# Side-chain chemistry of a minibinder for YbeY

A binder at this site on endoribonuclease YbeY, from Verrucomicrobiota, faces a mixed chemical problem. Aromatic and aliphatic side chains lie among charged groups, histidines and exposed strand backbone. Covering the nonpolar surface sheds water, but any polar group buried along with it needs a new partner.

Target sequence: MRPELIVGNNQERLEIPESWLITLEKGGALAAGEILLKHVVIEDAPLLEHECVEIALVDDETSARVHEQFMGIEGETDVITFHHGEIVIGVEVAFKQAAENGEPPLRELFRYIVHGLLHLAGHEDEDPADRERMEAAQEPLVARLWPEIDVLA

Starting binder, 67 residues: MKSFLEAALDAIEAYEAGDLSKEQVRFLREALRAITGRNFPLPEVAEIPDENIPEHFREFLKNYARI

Backbone model:
């Protein structure tokens, strides 16, 4: 059974409509379901063990706090995934990246959720071959599901 | 709006400032217990001294974080 996603807006730097949170929860659940069917790459992947995955939308300050305190790396980042079932997403990073790529910010937020879910399915992206495999799962899934969730926003 | 992770950050930062409360230690211990109870081979969390809980929690999350 696919997990439930809970998306919380934990920042006030950028306006995030409530409809976006609901859209991301529904789109993320669809993505998680497909990932569980097609993209689990390790036995006992964290995604198999969780009835719920929590998504925290945070500002750069909070992203940097998480990054520094729990990973020892200075500065904000786009997505941090914890195997206990929490995904921390830097909203300001997402908006900036979306603007640079000419894409809607909601689509970039969705991409980050999919990225975190793939990590929970056992994907890694430090090794180039692993990164290529992860991107090959990530980008088509985002592109296919985006039209379905875009209409919900 | 305070998520689990924001509460954990507040506790770790309070620890670093020398202001960690007993309530925050209990929070971190229960969080660590909940997280490790999913088949991870860690020492008995109840036996970890209060003063050592913050570093055990931080180290555990560091081992299971991905970007």
């Amino acid at each position: 059974m696919r997990p439930e996603l809970i998306v919380g807006n934990n920042q006030e730097r950028l306006e995030i409509p409530e409809s976006w949170l609901i859209t991301l929860e529904k789109g993320g659940a669809l993505a998680a379901g497909e990932i569980l069917l097609k993209h689990v790459v390790i036995e006992d992947a964290p995604l198999l063990e969780h009835e719920c995955v929590e998504i925290a939308l945070v500002d750069d300050e909070t992203s940097a706090r998480v990054h520094e305190q729990f990973m020892g790396i200075e500065g904000e980042t786009d997505v941090i995934t914890f195997h206990h079932g929490e995904i921390v997403i830097g909203v300001e990073v997402a908006f900036k990246q979306a603007a640079e790529n000419g894409e809607p910010p909601l689509r970039e937020l969705f991409r980050y959720i999919v990225h975190g879910l793939l990590h929970l399915a056992g994907h890694e992206d430090e090794d180039p071959a692993d990164r290529e495999r992860m991107e090959a799962a990530q980008e088509p899934l985002v592109a296919r599901l985006w039209p379905e969730i875009d209409v919900l926003a | 709006m305070k998520s689990f992770l924001e509460a954990a950050l507040d506790a770790i930062e309070a620890y670093e400032a020398g202001d960690l409360s007993k309530e925050q230690v209990r929070f971190l211990r229960e969080a660590l217990r909940a997280i490790t109870g999913r088949n991870f081979p860690l020492p008995e969390v109840a036996e970890i001294p209060d003063e050592n809980i913050p570093e055990h929690f931080r180290e555990f999350l560091k081992n299971y974080a991905r970007i």

Computation supplies every structure here and decides whether binding rises, falls or holds; nothing is measured. Each mutant is built from and compared with the incumbent, the best design so far. All replacements are in the binder.

## Leucine in place of Phe4, alanine in place of Glu6, lysine in place of Glu13

Computed binding goes down. In helix 1, Leu4 gains packing on target His84 and Ala6 loses a marginal contact. Lys13 gives up the salt bridge to target Arg65, and the binder's Asp10 loses its own. Bringing a cation near that arginine is a plausible cost.

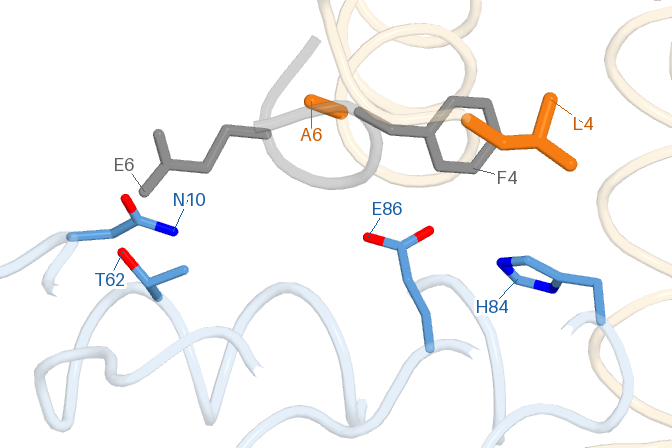
Leu4 and Ala6 near target Asn10, Thr62, His84 and Glu86, with old side chains gray, new ones orange and target residues blue. These views use one predicted model apiece and draw its polar contacts as dashes; the text goes by what most predictions agree on, which may be fewer bonds.

## Glutamine in place of Leu5, tyrosine in place of Glu13

The calculation strongly disfavors this mutant and finds no reliable binding mode. Leu5 normally rests on target Val66 and Val88, a nonpolar setting that probably suits an amide poorly. Tyrosine also lacks the charge that pairs with target Arg65.

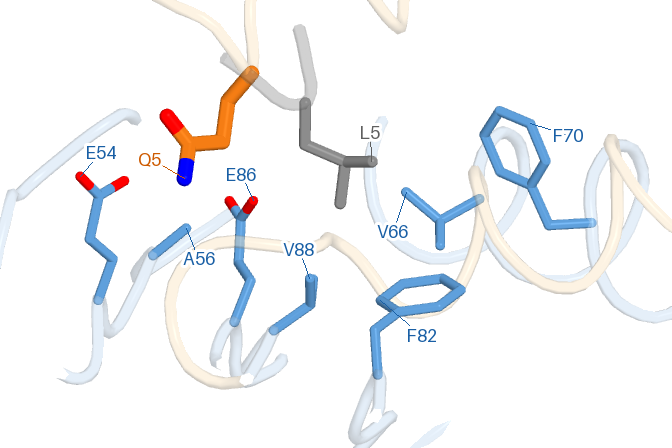
Glutamine in place of Leu5, overlaid on the earlier pose near target Val66, Phe82 and Val88.

## Aspartate in place of Glu13, histidine in place of Arg38

This pair underperforms in silico. Asp13 still pairs with target Arg65. In the loop after helix 2, His38 only grazes target Glu49, losing the arginine's hydrogen bonds to target His50 and the His84 backbone. Shorter reach at either position may matter.

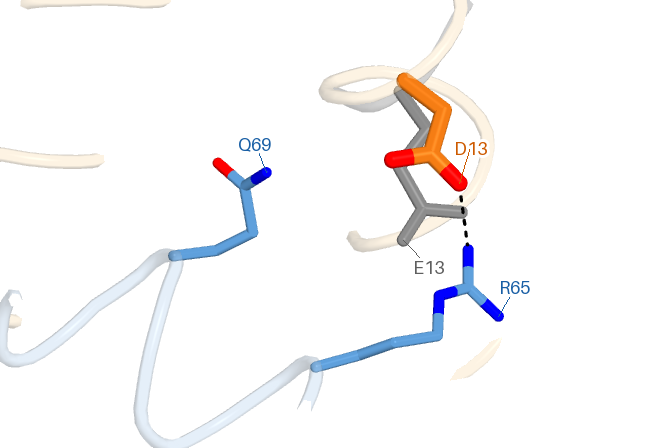
Aspartate in place of Glu13, with target Arg65 and Gln69.

## Proline in place of Glu16, lysine in place of Arg66, valine in place of Ile67

Computed binding falls sharply, leaving the complex uncertain. Proline may distort helix 1 and cannot reproduce Glu16's hydrogen bond to target Gln69. The other replacements alter the tail, where Arg66 pairs with target Glu124 and Ile67 lies against target His67 and Met71.

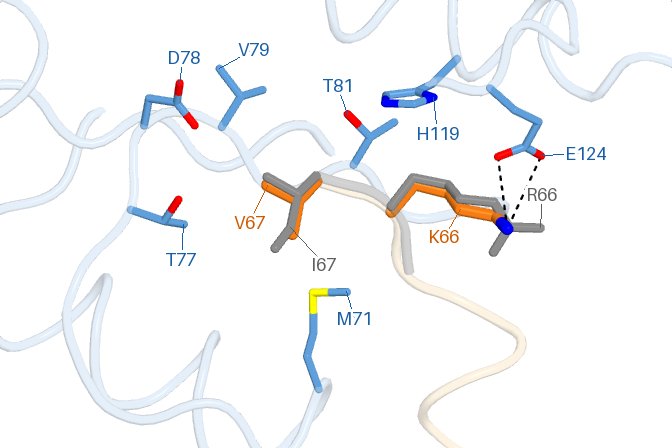
Lys66 and Val67 near target Met71, Thr81, His119 and Glu124.

## Glutamate in place of Leu5, serine in place of Glu16, methionine in place of Ala65

The mutant is heavily disfavored by the calculation, with no dependable placement. Glu5 would bring charge against the target's valines, and Ser16 may be too short for target Gln69. Met65 adds bulk where the tail's alanine meets target Met71 and Phe82.

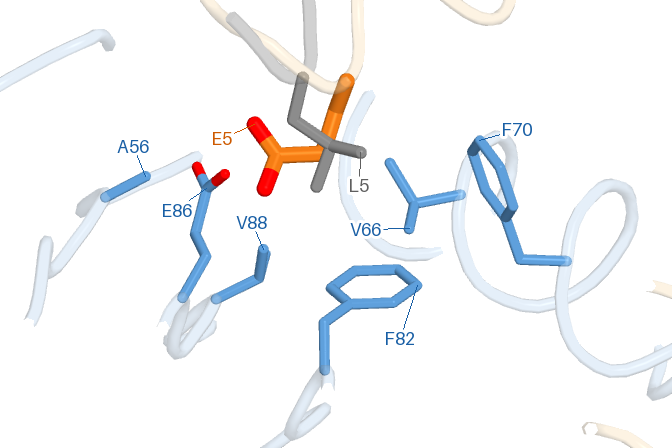
Glutamate in place of Leu5, with target Val66, Phe82, Glu86 and Val88.

## Threonine in place of Met1, leucine in place of Glu16, phenylalanine in place of Ala65

In silico, this combination underperforms badly and yields no trustworthy pose. The terminal Met1 has little contact to lose. Leu16, however, has no side-chain group to hydrogen-bond with target Gln69, and Phe65 may crowd the space that alanine fills.

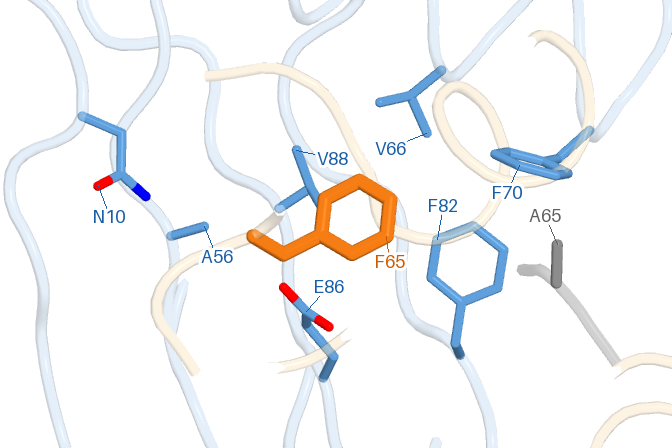
Phenylalanine in place of Ala65, overlaid on the earlier pose with target Val66, Phe70 and Phe82.

## Glutamine in place of Glu16, isoleucine in place of Val45, histidine in place of Tyr64

Computed binding goes up, and this mutant becomes the incumbent. Gln16 keeps the hydrogen bond to target Gln69, while Ile45 in helix 3 stays off the interface. His64, ending helix 4, preserves both packing and backbone pairing with target His83. The binder's Arg58 trades packing on target Phe70 for a bond to the Gln69 backbone. These small shifts do not clearly explain the gain.

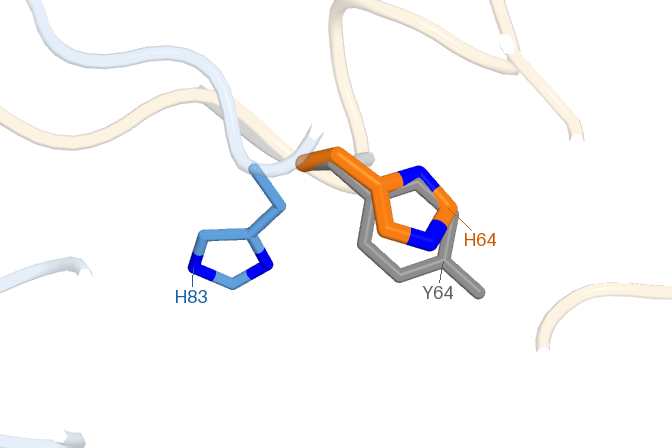
Histidine in place of Tyr64, beside target His83.

## Isoleucine in place of Leu5, asparagine in place of Ile67

The calculation favors this pair, and both replacements carry forward. Ile5 retains target Val88 and adds Phe82. Asn67 still lies against target Met71, but now hydrogen-bonds to target His67, Thr77 and the Val79 backbone, although its backbone bond to target His119 disappears. An amide seems to suit these polar surroundings, though either replacement could supply the gain.

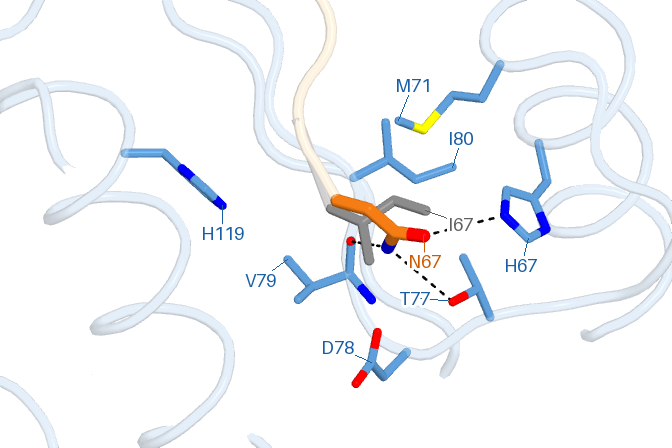
Asparagine in place of Ile67, among target His67, Met71, Thr77 and Val79.

## Threonine in place of Ile5, asparagine in place of Ile35, glutamate in place of Arg58

Here computed binding drops steeply. Thr5 hydrogen-bonds to target Glu86 but loses Val88, and Asn35 in helix 2 largely withdraws from target His84. Glu58 still bonds to target Gln69 but leaves Phe70, while the binder's Gln16 loses its bond. New polar contacts apparently fail to repay the lost packing.

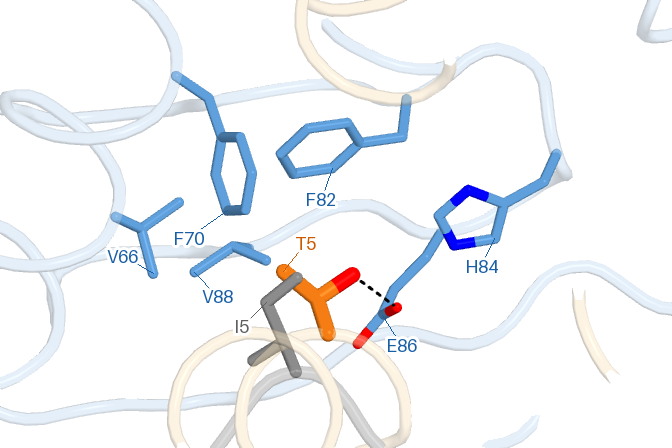
Threonine in place of Ile5, near target Val66, Phe82, Glu86 and Val88.

## Tyrosine in place of Ile5, methionine in place of Leu61

This mutant falls far behind in silico. Tyr5 makes no lasting contact, suggesting that its ring does not fit where isoleucine meets target Phe82 and Val88. In helix 4, Met61 keeps target Phe70 and Phe82 and adds His84.

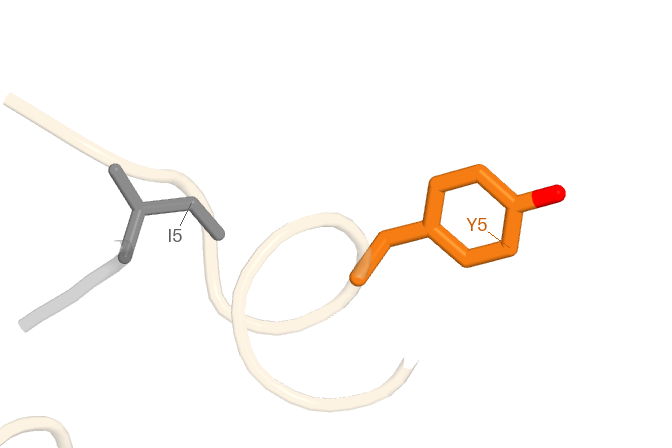
Tyrosine in place of Ile5, with the old binder overlaid on the new pose and no target residue close enough to draw.

## Isoleucine in place of Glu13, leucine in place of Arg38, glutamine in place of Leu61

The calculation disfavors the trio. Ile13 and Leu38 forfeit salt bridges to target Arg65 and Glu49, respectively, and the binder's Asp10 loses its bridge too. Gln61 remains against target Phe70 and Phe82, so the missing charge pairs offer the more visible explanation.

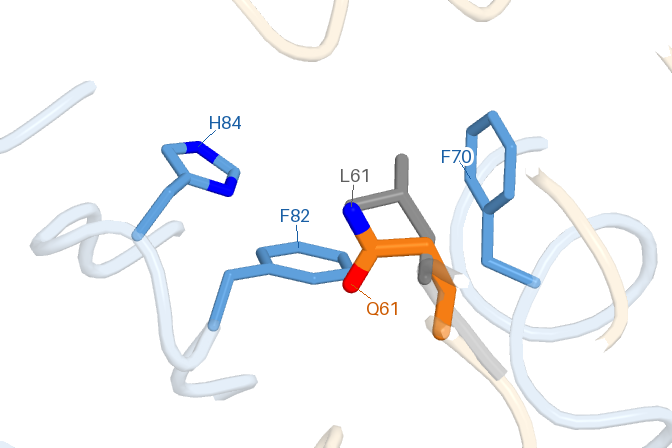
Glutamine in place of Leu61, with target Phe70, Phe82 and His84.

## Glutamate in place of Leu9, leucine in place of Arg58, threonine in place of Arg66

Computed binding goes down by a wide margin. In helix 1, Glu9 pairs with target Arg65 but abandons Val66 and Gln69, while the binder's Asp10 and Glu13 lose their bridges. Leu58 and Gln16 no longer bond to target Gln69. Thr66 keeps its backbone pairing with target Thr81, but its salt bridge to Glu124 becomes a hydrogen bond. One new ion pair seems poor compensation.

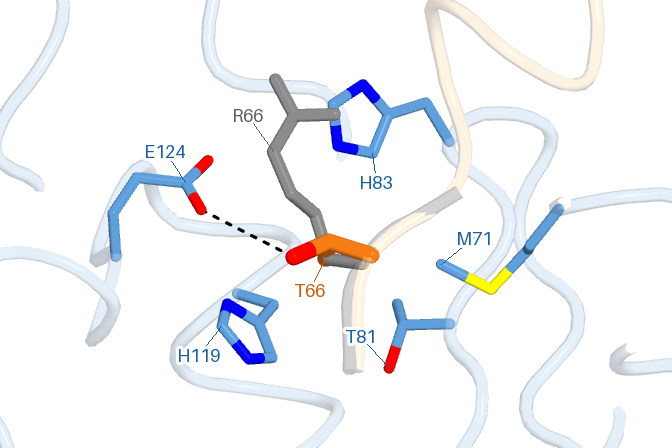
Threonine in place of Arg66, near target Thr81, His119 and Glu124.

## Glutamine in place of Leu9, aspartate in place of Lys62

Strongly disfavored by the calculation, this mutant has no well-defined bound arrangement. Leu9 ordinarily spans target Arg65, Val66, Gln69 and Phe70, and Lys62 in helix 4 also leans on Phe70. Both replacements probably cover that ring less well.

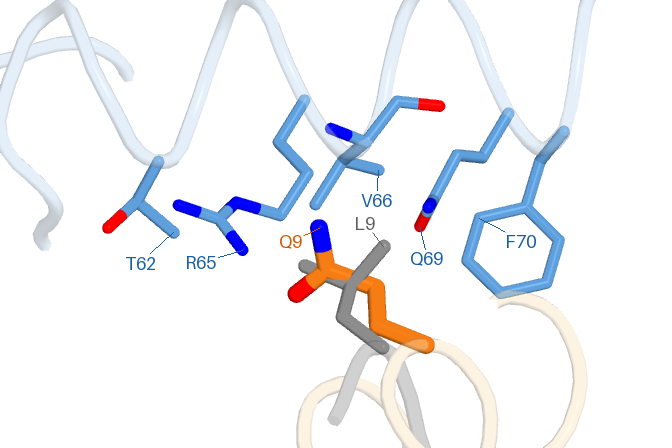
Glutamine in place of Leu9, with target Arg65, Val66, Gln69 and Phe70.

## Tryptophan in place of Met1, arginine in place of Ile5, valine in place of Ile12

The mutant underperforms severely in silico, and its placement is unresolved. Arg5 would bring a large cation to target Phe82 and Val88, a likely mismatch. Val12 shortens a helix 1 side chain that touches target Phe70, and Trp1 enlarges a peripheral one.

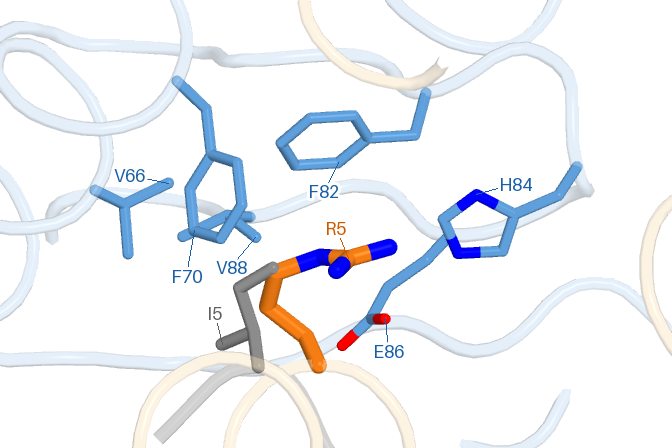
Arginine in place of Ile5, near target Phe70, Phe82 and Val88.

## Leucine in place of Ile5, aspartate in place of Glu13

Computed binding declines. Leu5 keeps target Val88 but exchanges Phe82 for Val66, and Asp13 retains the bridge to target Arg65. Side-chain shape may matter even when chemistry is conserved, but the contacts do not settle which replacement is responsible.

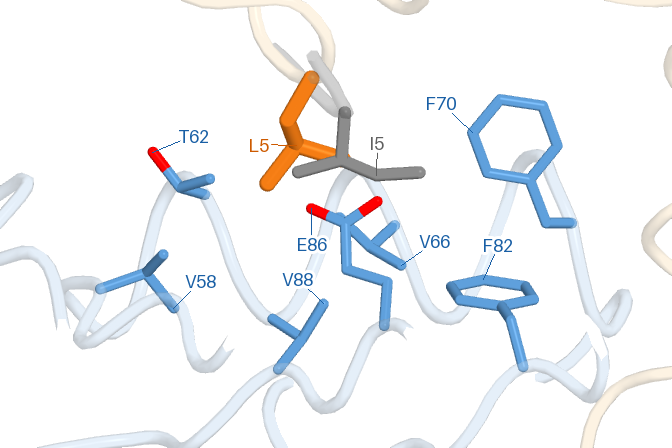
Leucine in place of Ile5, with target Val66, Phe82 and Val88.

## Alanine in place of Ser3, valine in place of Ile35, lysine in place of Arg38

This mutant outperforms the incumbent in silico and succeeds it. Near the N-terminus, Ala3 only brushes target Asn10, as serine does. Val35 maintains packing on target His84, and Lys38 maintains the bridge to target Glu49. The binder's Phe57 regains target Phe70; otherwise the contacts leave the gain unexplained.

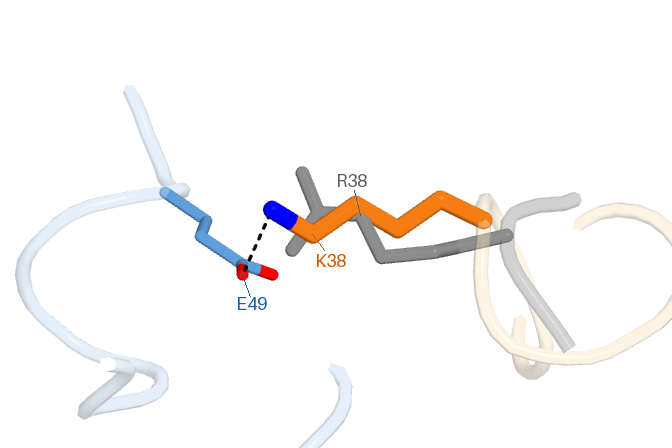
Lysine in place of Arg38, beside target Glu49.

## Lysine in place of Asp19, alanine in place of Thr36

Computed binding is essentially unchanged, and the incumbent stays. Neither loop position 19 nor position 36 in helix 2 holds a steady contact before or after, which probably explains the tolerance. The binder's Glu6 loses packing on target Thr62 at no evident cost.

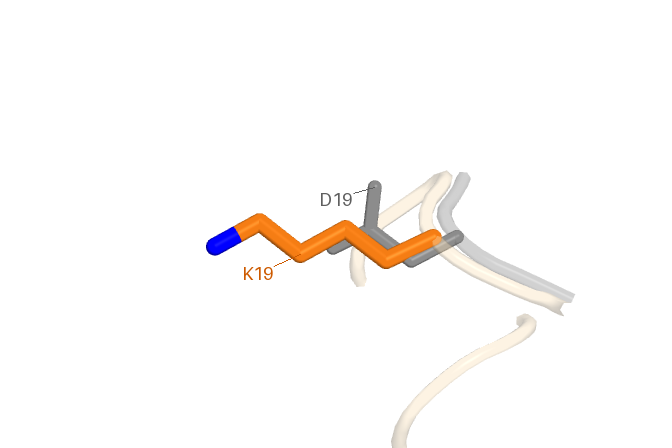
Lysine in place of Asp19, with no target residue near enough to show.

## Leucine in place of Phe4, arginine in place of Glu30, alanine in place of Glu47

The calculation disfavors this set by a large margin and offers no credible pose. Phe4 only skims target His84 and Glu86, while Glu30 and Glu47, in helices 2 and 3, have no stable target partners. Contacts cannot explain this result; a disturbed binder fold is one possibility.

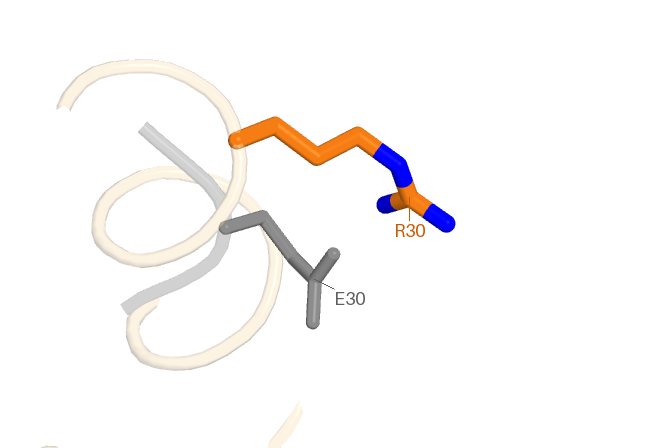
Arginine in place of Glu30, overlaid on the earlier pose with no target residue within drawing distance.

## Lysine in place of Glu6, alanine in place of Leu61

A large fall in computed binding follows. Lys6 loses the hydrogen bond to target Thr62 and sets a positive charge near target Arg65. Ala61 reaches target Phe70 but no longer Phe82. Repulsion and thinner packing probably both contribute.

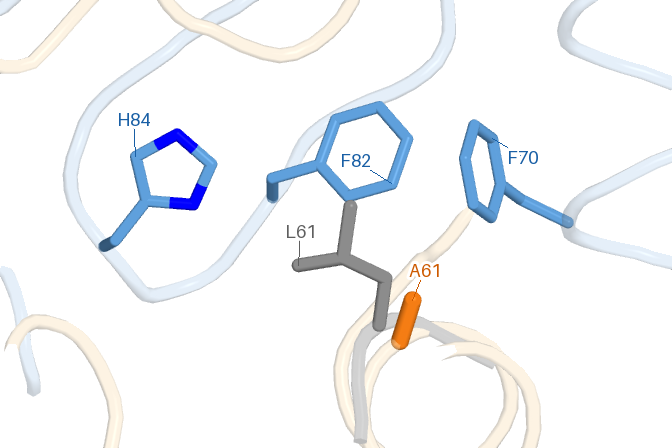
Alanine in place of Leu61, with target Phe70, Phe82 and His84.

## The resulting design

The best design overall carries Ala3, Ile5, Gln16, Val35, Lys38, Ile45, His64 and Asn67. It far outperforms the starting binder in silico, and its interface is predicted with confidence.

Final sequence: MKAFIEAALDAIEAYQAGDLSKEQVRFLREALRAVTGKNFPLPEIAEIPDENIPEHFREFLKNHARN

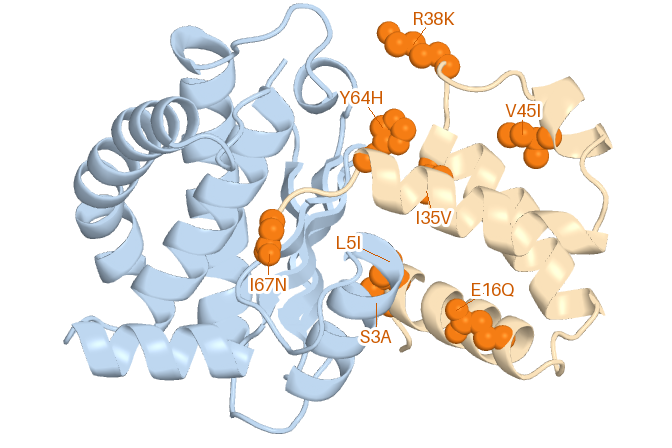
The final complex, with the target pale blue, the binder pale orange and side chains that differ from the start as orange spheres.

## What this target wants from a binder

The predictions favor aliphatic cover for the target's Val66, Phe70 and Phe82, centred on binder Ile5, Leu9 and Leu61 and supported by Ile12 and Phe57. Binder Val35 adds packing on target His84.

Around this patch, they favor matched polar partners. The binder's Asp10 and Glu13 face target Arg65, Glu6 bonds to Thr62, Gln16 and Arg58 bond to Gln69, and Lys38 pairs with Glu49. At the binder's C-terminal end, His64 and Arg66 make backbone bonds to target His83 and Thr81, Arg66 pairs with Glu124, and Asn67 offers an amide to His67, Thr77 and the Val79 backbone.

The calculations argue against polar or bulky residues at binder position 5, polar ones at 9, large ones at 65, loss of the positive charge at 38, and cations near target Arg65. Since every mutant combines replacements, these preferences remain inferences.